Client: My target is an ArsR/SmtB family transcription factor from Eubacteriales: MRLEPCGFIICKKERKGAGHYFGRALSINHQMNHQKEHHCPCDPKFVPAMADFFRVLGDPTRIRLIAILHEQETCVTELAERLRMTQSAVSHQLNILKAHKIVAQRRVGRQIFYSLPEQNIWPIIETGLSHLAEK

The starting design is an 87-residue minibinder: MSPLDIIKEMQKLVKKNLLKISAKEFKKYVRKLAKESKDVDLILAFWAAYYLYKKIYNNPNLSKKKRKKYYKKIKKKLKEAKKELKK

This is the structural model for those sequences.
């Protein structure tokens, strides 16, 4: 489990290095931070991160992009055409989605293609569509 | 099978408010329509129709009123999609 130590994991019972050892000639020092790994739910940034994730999904253009990419891997030129947007505007939105790991990018020659990396994000869209369709 | 043919078949499947096929079988029609659609709003409408059908299929205790409402919504989405595809 890879958790950040709370002032911890880089700890060692002792540290060894020629410069370190001699620079602290007195240094019979030990360094230890034995730290327990954190749970994701206990992370004080977890709730803000969740909110940011849903904020990213809360955009009509980004929802439309996700819907197209759910059906097939698609290049920027085609996405722009289907949404009646410039390629620059679409690329901006795709970069936001990519930064949140909602979409995957693949370069083929000079073209850039996007896809949904996993079906995990679509179940969230499914829940929203189901809720809205029921009303 | 053309998109129009697929929609007509789906209309037959929901016409009498009966579960003639499983949700998985209905999903196959929706997936094919979604893949062939250029209009993203139609893509979302087809998926919404699937989720309504799935809701009916998975909830046999759904009230008669809600079941009729969901079938009506499915039929409306298919009718509107058929109109858009004929343009």
């Amino acid at each position: 489990m890879r958790l950040e130590p709370c002032g911890f994991i880089i700890c060692k019972k002792e540290r060894k290095g020629a410069g370190h050892y001699f620079g602290r000639a007195l240094s019979i020092n030990h360094q230890m931070n034995h730290q327990k790994e954190h749970h994701c739910p206990c992370d004080p940034k977890f709730v803000p991160a969740m909110a940011d994730f849903f904020r990213v999904l809360g955009d009509p253009t980004r929802i439309r992009l996700i819907a197209i990419l759910h059906e097939q891997e698609t290049c920027v030129t085609e996405l722009a055409e289907r949404l009646r947007m410039t390629q620059s505007a679409v690329s901006h939105q795709l970069n936001i989605l990519k930064a949140h790991k909602i979409v995957a990018q693949r370069r083929v020659g000079r073209q850039i293609f996007y896809s949904l990396p996993e079906q995990n994000i679509w179940p969230i869209i499914e829940t929203g569509l189901s809720h809205l369709a029921e009303k | 099978m053309s998109p129009l043919d697929i929609i007509k078949e789906m209309q037959k499947l929901v016409k009498k408010n009966l579960l003639k096929i499983s949700a998985k079988e209905f999903k196959k029609y929706v997936r094919k329509l979604a893949k062939e659609s250029k209009d993203v709003d139609l893509i979302l409408a087809f998926w919404a129709a699937y989720y309504l059908y799935k809701k009916i299929y998975n909830n046999p205790n759904l009230s008669k009123k809600k079941r009729k409402k969901y079938y009506k919504k499915i039929k409306k989405k298919l009718k509107e999609a058929k109109k858009e595809l004929k343009k």

How does it sit?

Consultant: Every structure and outcome here is computed, not measured. The binder's third helix supplies most contacts. Its Val40, Ile43, Leu44, Trp47, Tyr51 and Leu52 lie across two target helical stretches, Arg64 to Glu71 and Trp122 to Glu134. Binder Asp41, Lys54 and Lys55 form salt bridges with target Arg64, Glu126 and Glu134, respectively. The binder's second helix meets target Glu71, the following loop reaches Arg82, and the fourth helix meets the target's C-terminus.

Client: What happens if I swap in Ile43His and Leu44Lys?

Consultant: The pair is predicted to impair binding severely, leaving no reliable placement for the binder. Ile43 rests against target Glu71, and Leu44 against Ala67 and Leu129. Burying lysine in that nonpolar patch is probably costly, though the two effects cannot be separated.

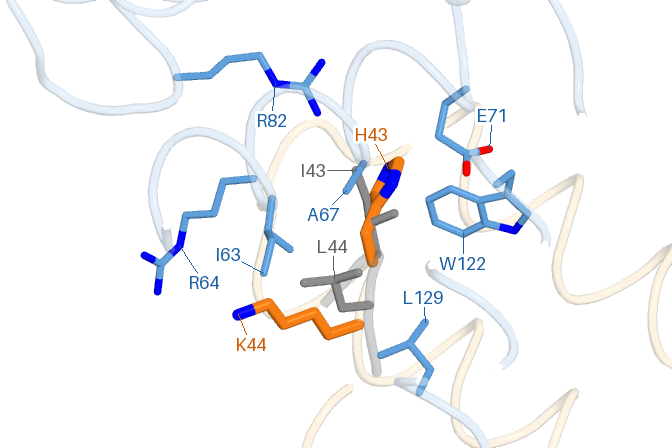
Ile43His and Leu44Lys overlaid on the parent pose near target Ala67, Glu71 and Leu129, with old side chains gray, new ones orange and target residues blue. Only one of the repeated predictions is pictured each time, with dashes for its possible hydrogen bonds; the text goes by what most predictions agree on, which may be fewer bonds.

Client: And Lys73Glu, in the fourth helix?

Consultant: This variant is predicted to bind more weakly. Lys73 lies along target Lys135 and hydrogen-bonds to its backbone, whereas glutamate only grazes Ala133. It cannot donate that bond, which may explain the loss.

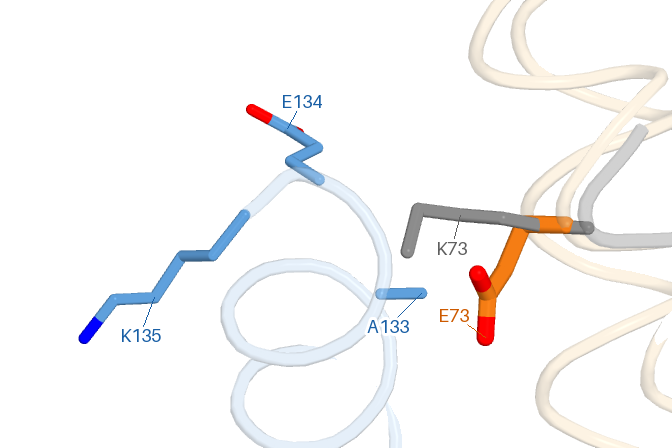
Lys73Glu beside target Ala133, Glu134 and Lys135.

Client: How about Lys38Arg with Lys69His?

Consultant: Together they are predicted to improve binding. Both lysines only skim the target. In the loop, Arg38 forms a salt bridge with target Glu78 and leans against Arg82 despite their shared charge. In the fourth helix, His69 hydrogen-bonds to the target's Glu134 backbone, and binder Tyr70 also bonds to Glu134. Either swap could be responsible, and both carry into the new parent.

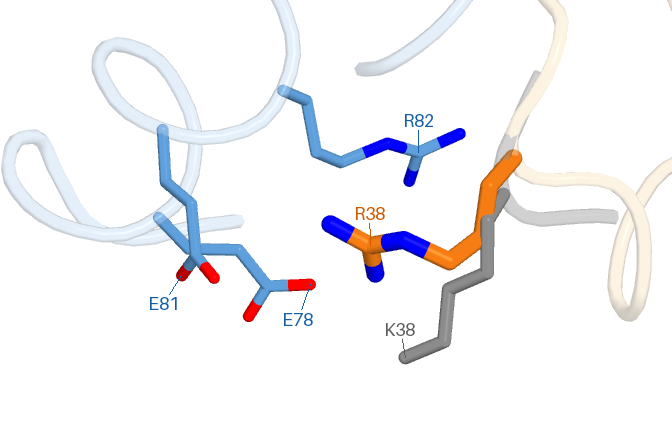
Lys38Arg with target Glu78, Glu81 and Arg82.

Client: What about Val40Asp plus Tyr51Lys?

Consultant: They are predicted to weaken binding greatly, and no dependable pose emerges. Val40 touches target Arg64 and Ile68, while Tyr51 hydrogen-bonds to Trp122 and covers Glu126 and Leu129. Each swap puts a charge beside a hydrophobic residue, so either may be at fault.

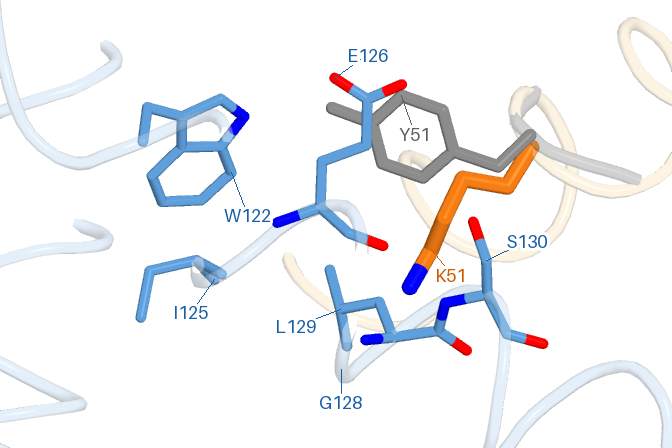
Tyr51Lys overlaid on the parent pose near target Trp122, Glu126 and Leu129.

Client: Ala34Gly, in the second helix?

Consultant: It is predicted to impair binding. Alanine's methyl sits against target Glu71, which glycine hardly reaches. Binder Lys35 loses its hydrogen bond to that residue's backbone, and Tyr70 its bond to target Glu134, although Arg38 gains a bridge to target Glu81. Glycine may also loosen the helix.

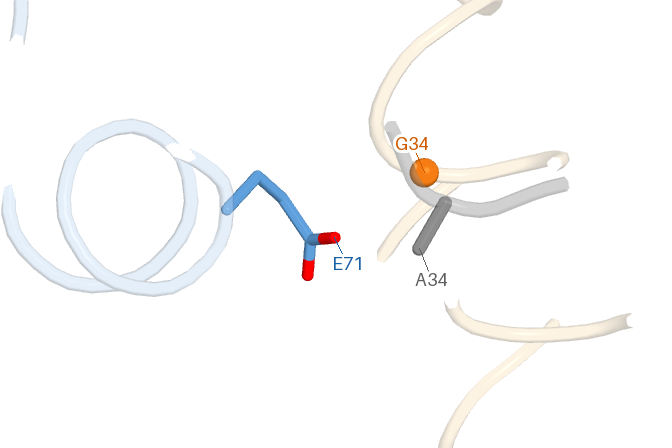
Ala34Gly next to target Glu71.

Client: What does Ile43Trp do?

Consultant: That variant is predicted to bind far more weakly. Tryptophan keeps contact with target Glu71 and adds Ala67, but binder Lys35 and Ser37 lose hydrogen bonds to target Glu71 and Arg82. Arg38 also trades target Glu78 for Glu81. The bulky ring seems to displace the neighboring loop.

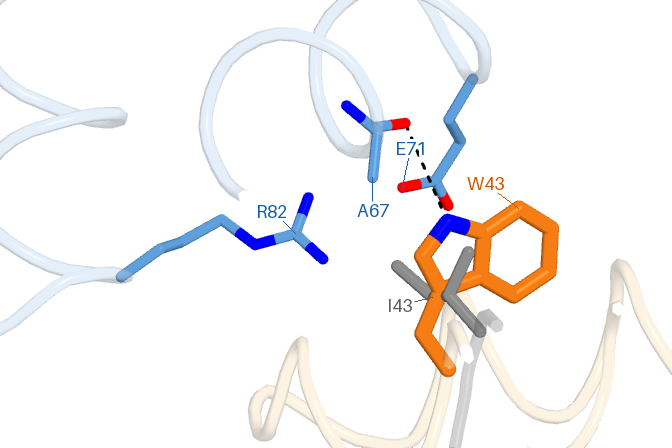
Ile43Trp among target Ala67, Glu71 and Arg82.

Client: And Ala34Glu with Lys55Gln?

Consultant: This combination is predicted to impair binding sharply. Binder Glu34 puts a like charge against target Glu71, and Gln55 reduces the salt bridge with target Glu134 to a hydrogen bond. Binder Lys35, Ser37 and Ile43 lose contacts too. Both charge changes plausibly contribute.

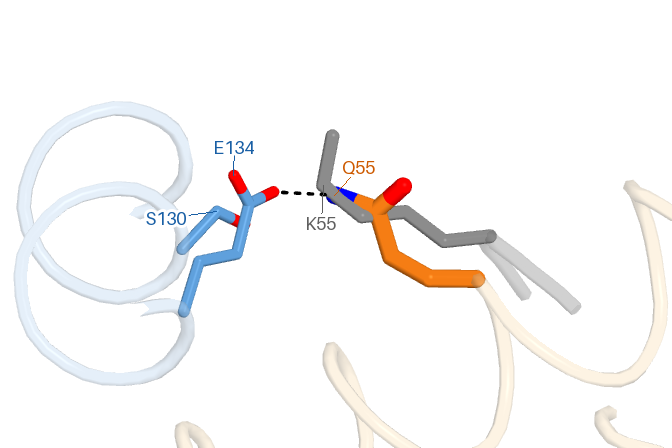
Lys55Gln near target Ser130 and Glu134.

Client: How does Leu52Met fare?

Consultant: It is predicted to weaken binding substantially. Leucine touches target Ala133 and Glu134, methionine only Ala133, and binder Lys35 loses its bond to target Glu71. Leucine's branched shape may fit better, but these contacts hardly explain so large a drop.

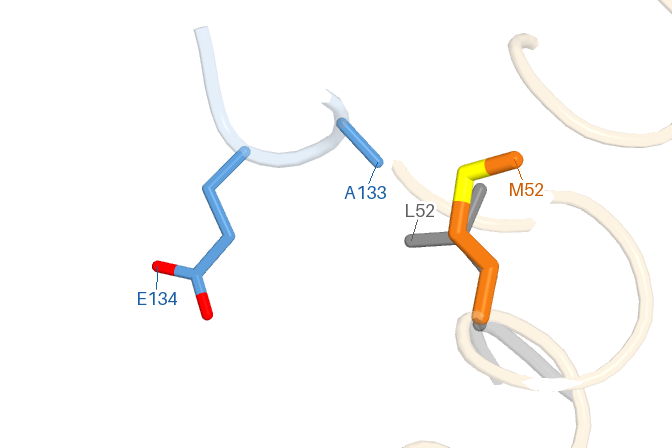
Leu52Met facing target Ala133 and Glu134.

Client: And Lys73Arg?

Consultant: That is predicted to leave binding essentially unchanged, so the parent keeps lysine. The hydrogen bond moves from the target's Lys135 backbone to that of Ala133. Unlike glutamate, either positive donor appears to serve.

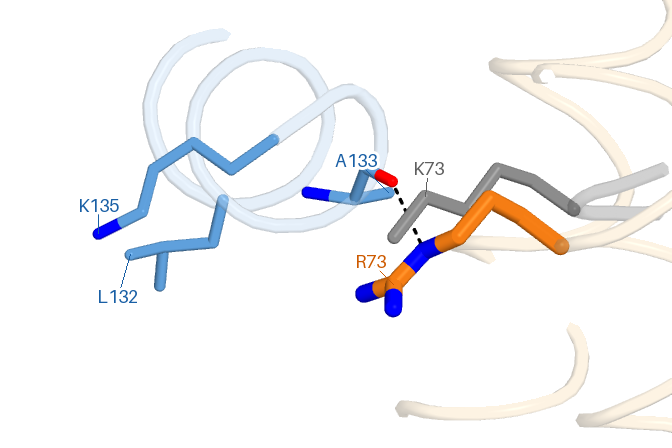
Lys73Arg near target Ala133 and Lys135.

Client: What about Tyr51Leu?

Consultant: The swap is predicted to strengthen binding, and it joins the parent. Leucine gives up the hydrogen bond to target Trp122, keeps Glu126 and Leu129, and adds Ser130. Binder Lys73 gains contact with target Ala133, while Lys54 loses its salt bridge and His69 and Tyr70 lose their bonds to target Glu134. A snugger nonpolar fit may outweigh those polar losses.

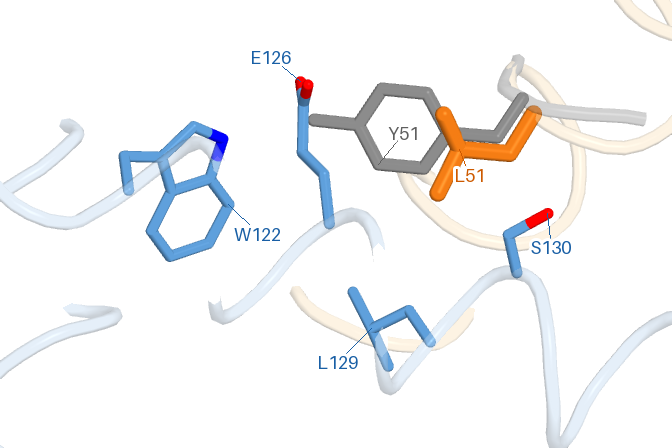
Tyr51Leu with target Trp122, Glu126, Leu129 and Ser130.

Client: Ile43Pro together with Leu44Ala?

Consultant: These are predicted to impair binding drastically, with no trustworthy bound arrangement. Proline tends to disrupt a helix, here opposite target Glu71, and alanine probably cannot fill leucine's space between target Ala67 and Leu129. Their shares of the loss are unresolved.

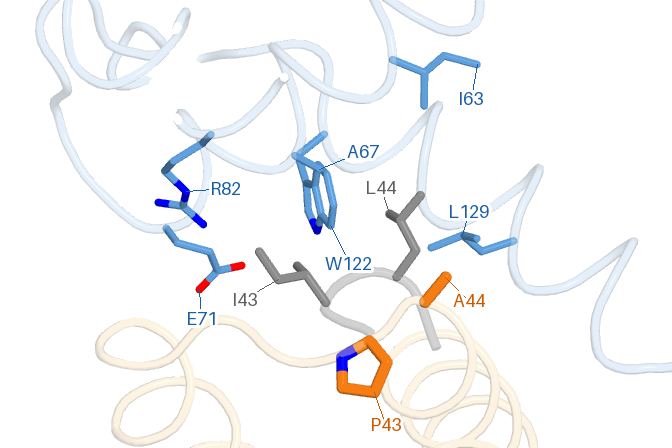
Ile43Pro and Leu44Ala overlaid on the parent pose near target Ala67, Glu71 and Leu129.

Client: And Ile43Val with Lys55Arg?

Consultant: The variant is predicted to bind much more weakly. Valine still meets target Glu71, and arginine keeps the bridge to target Glu134 while adding a hydrogen bond to Ser130. The contacts do not explain the result or identify the costly swap.

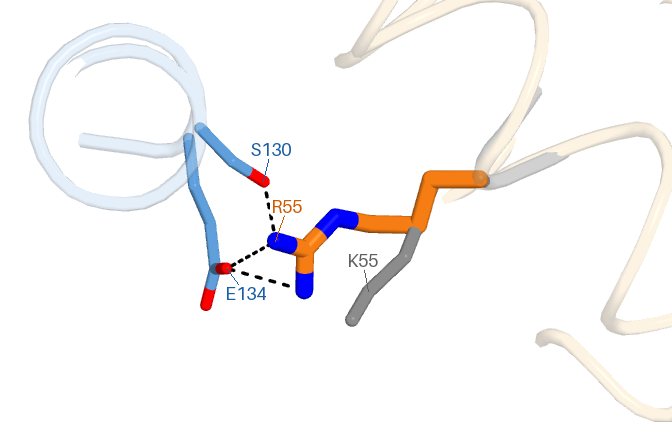
Lys55Arg beside target Ser130 and Glu134.

Client: What of Leu44Ser?

Consultant: By itself, it is predicted to weaken binding markedly. Serine loses target Ala67 and scarcely brushes Leu129. This suggests that the site needs a sizeable hydrophobic side chain, consistent with the lysine and alanine variants.

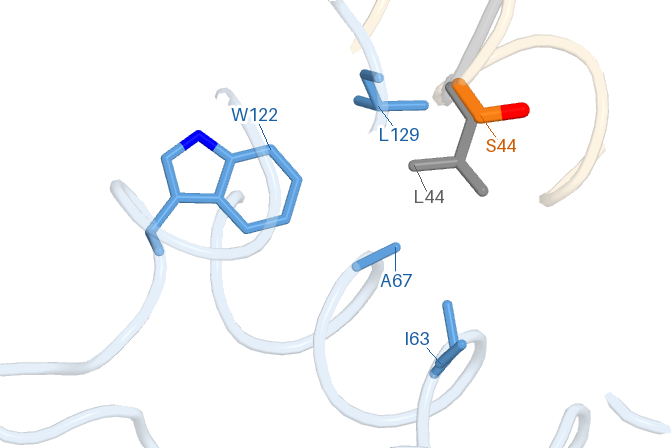
Leu44Ser between target Ala67 and Leu129.

Client: And Val40Ala?

Consultant: This one is predicted to bind more tightly and becomes the parent. Alanine retains contact with target Arg64 and Ile68. Binder Ile43 now also reaches target Ala67 and Ile68, and Arg38 adds a bridge to target Glu81. The smaller side chain may let the helix settle closer.

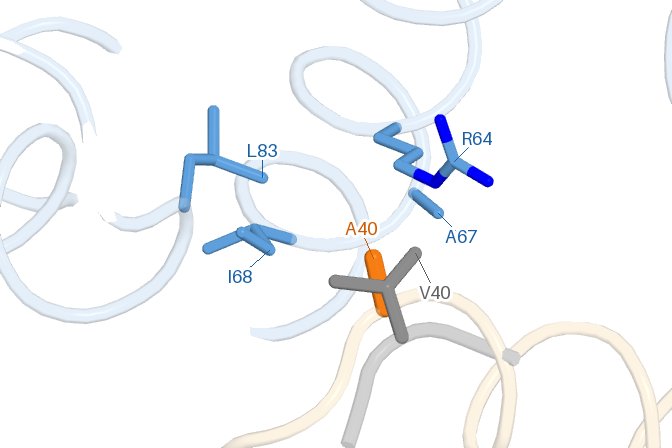
Val40Ala near target Arg64, Ala67 and Ile68.

Client: How about Arg31Met with Leu51Phe?

Consultant: The two are predicted to impair binding. In the second helix, methionine only skims target Glu71, as arginine does. Phenylalanine keeps leucine's partners, target Glu126, Leu129 and Ser130. Binder His69 loses a hydrogen bond to the target's Lys135 backbone while Tyr70 regains one to Glu134, leaving no clear cause.

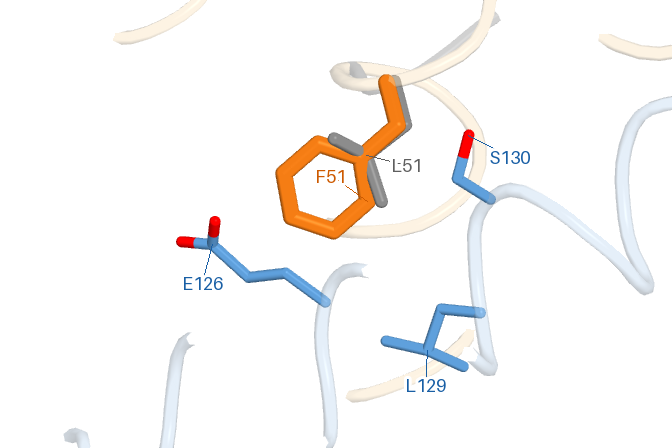
Leu51Phe, from the paired swap, with target Glu126, Leu129 and Ser130.

Client: And Leu51Phe alone?

Consultant: It too is predicted to weaken binding, so it could account for the pair's result. Its target partners match leucine's, so shape may be the reason: both phenylalanine and tyrosine seem to fit less well.

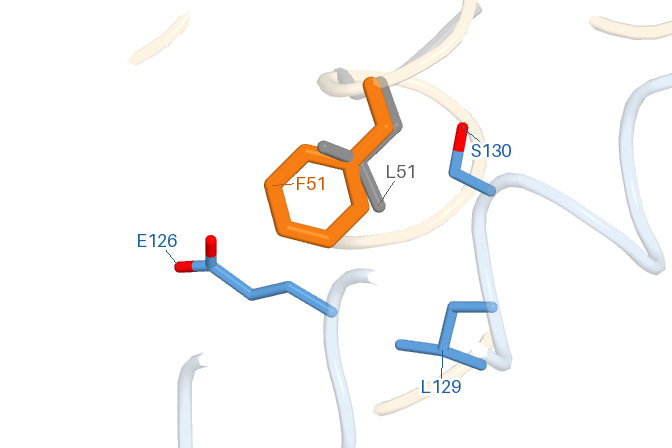
Leu51Phe alone against target Glu126, Leu129 and Ser130.

Client: Which design comes out best?

Consultant: The one carrying Lys38Arg, Val40Ala, Tyr51Leu and Lys69His is predicted to bind far more tightly than the start, with a confidently modelled interface. Its sequence is: MSPLDIIKEMQKLVKKNLLKISAKEFKKYVRKLAKESRDADLILAFWAAYLLYKKIYNNPNLSKKKRKHYYKKIKKKLKEAKKELKK

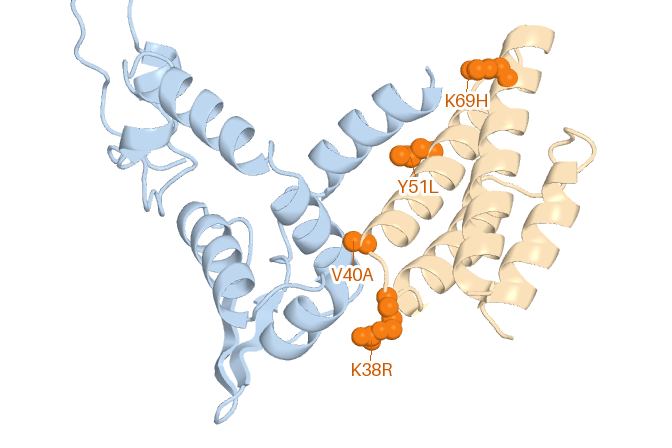
The final complex, with the target pale blue, the binder pale orange and side chains that differ from the start as orange spheres.

Client: So what does this target want?

Consultant: The predictions favor a closely fitted nonpolar face on the binder's third helix. That means small Ala40 against target Arg64 and Ile68, Ile43 by Ala67 and Glu71, Leu44 between Ala67 and Leu129, Leu51 over Glu126 to Ser130, and Leu52 against Ala133 and Glu134. Binder Trp47 and Asp41 also make contacts, but remain untested.

Around that face, they favor Ala34 beside target Glu71 and a positive donor at binder position 73. Arg38 near target Glu78 and Glu81, His69 at the target's C-terminus and Lys55 opposite target Glu134 belong to the best design, though none is varied alone.

In the binder, the predictions argue against glycine at 34, tryptophan at 43, serine at 44, aromatic rings at 51, methionine at 52 and glutamate at 73. Paired swaps also caution against charges or proline in the nonpolar face, and against an acid facing target Glu71.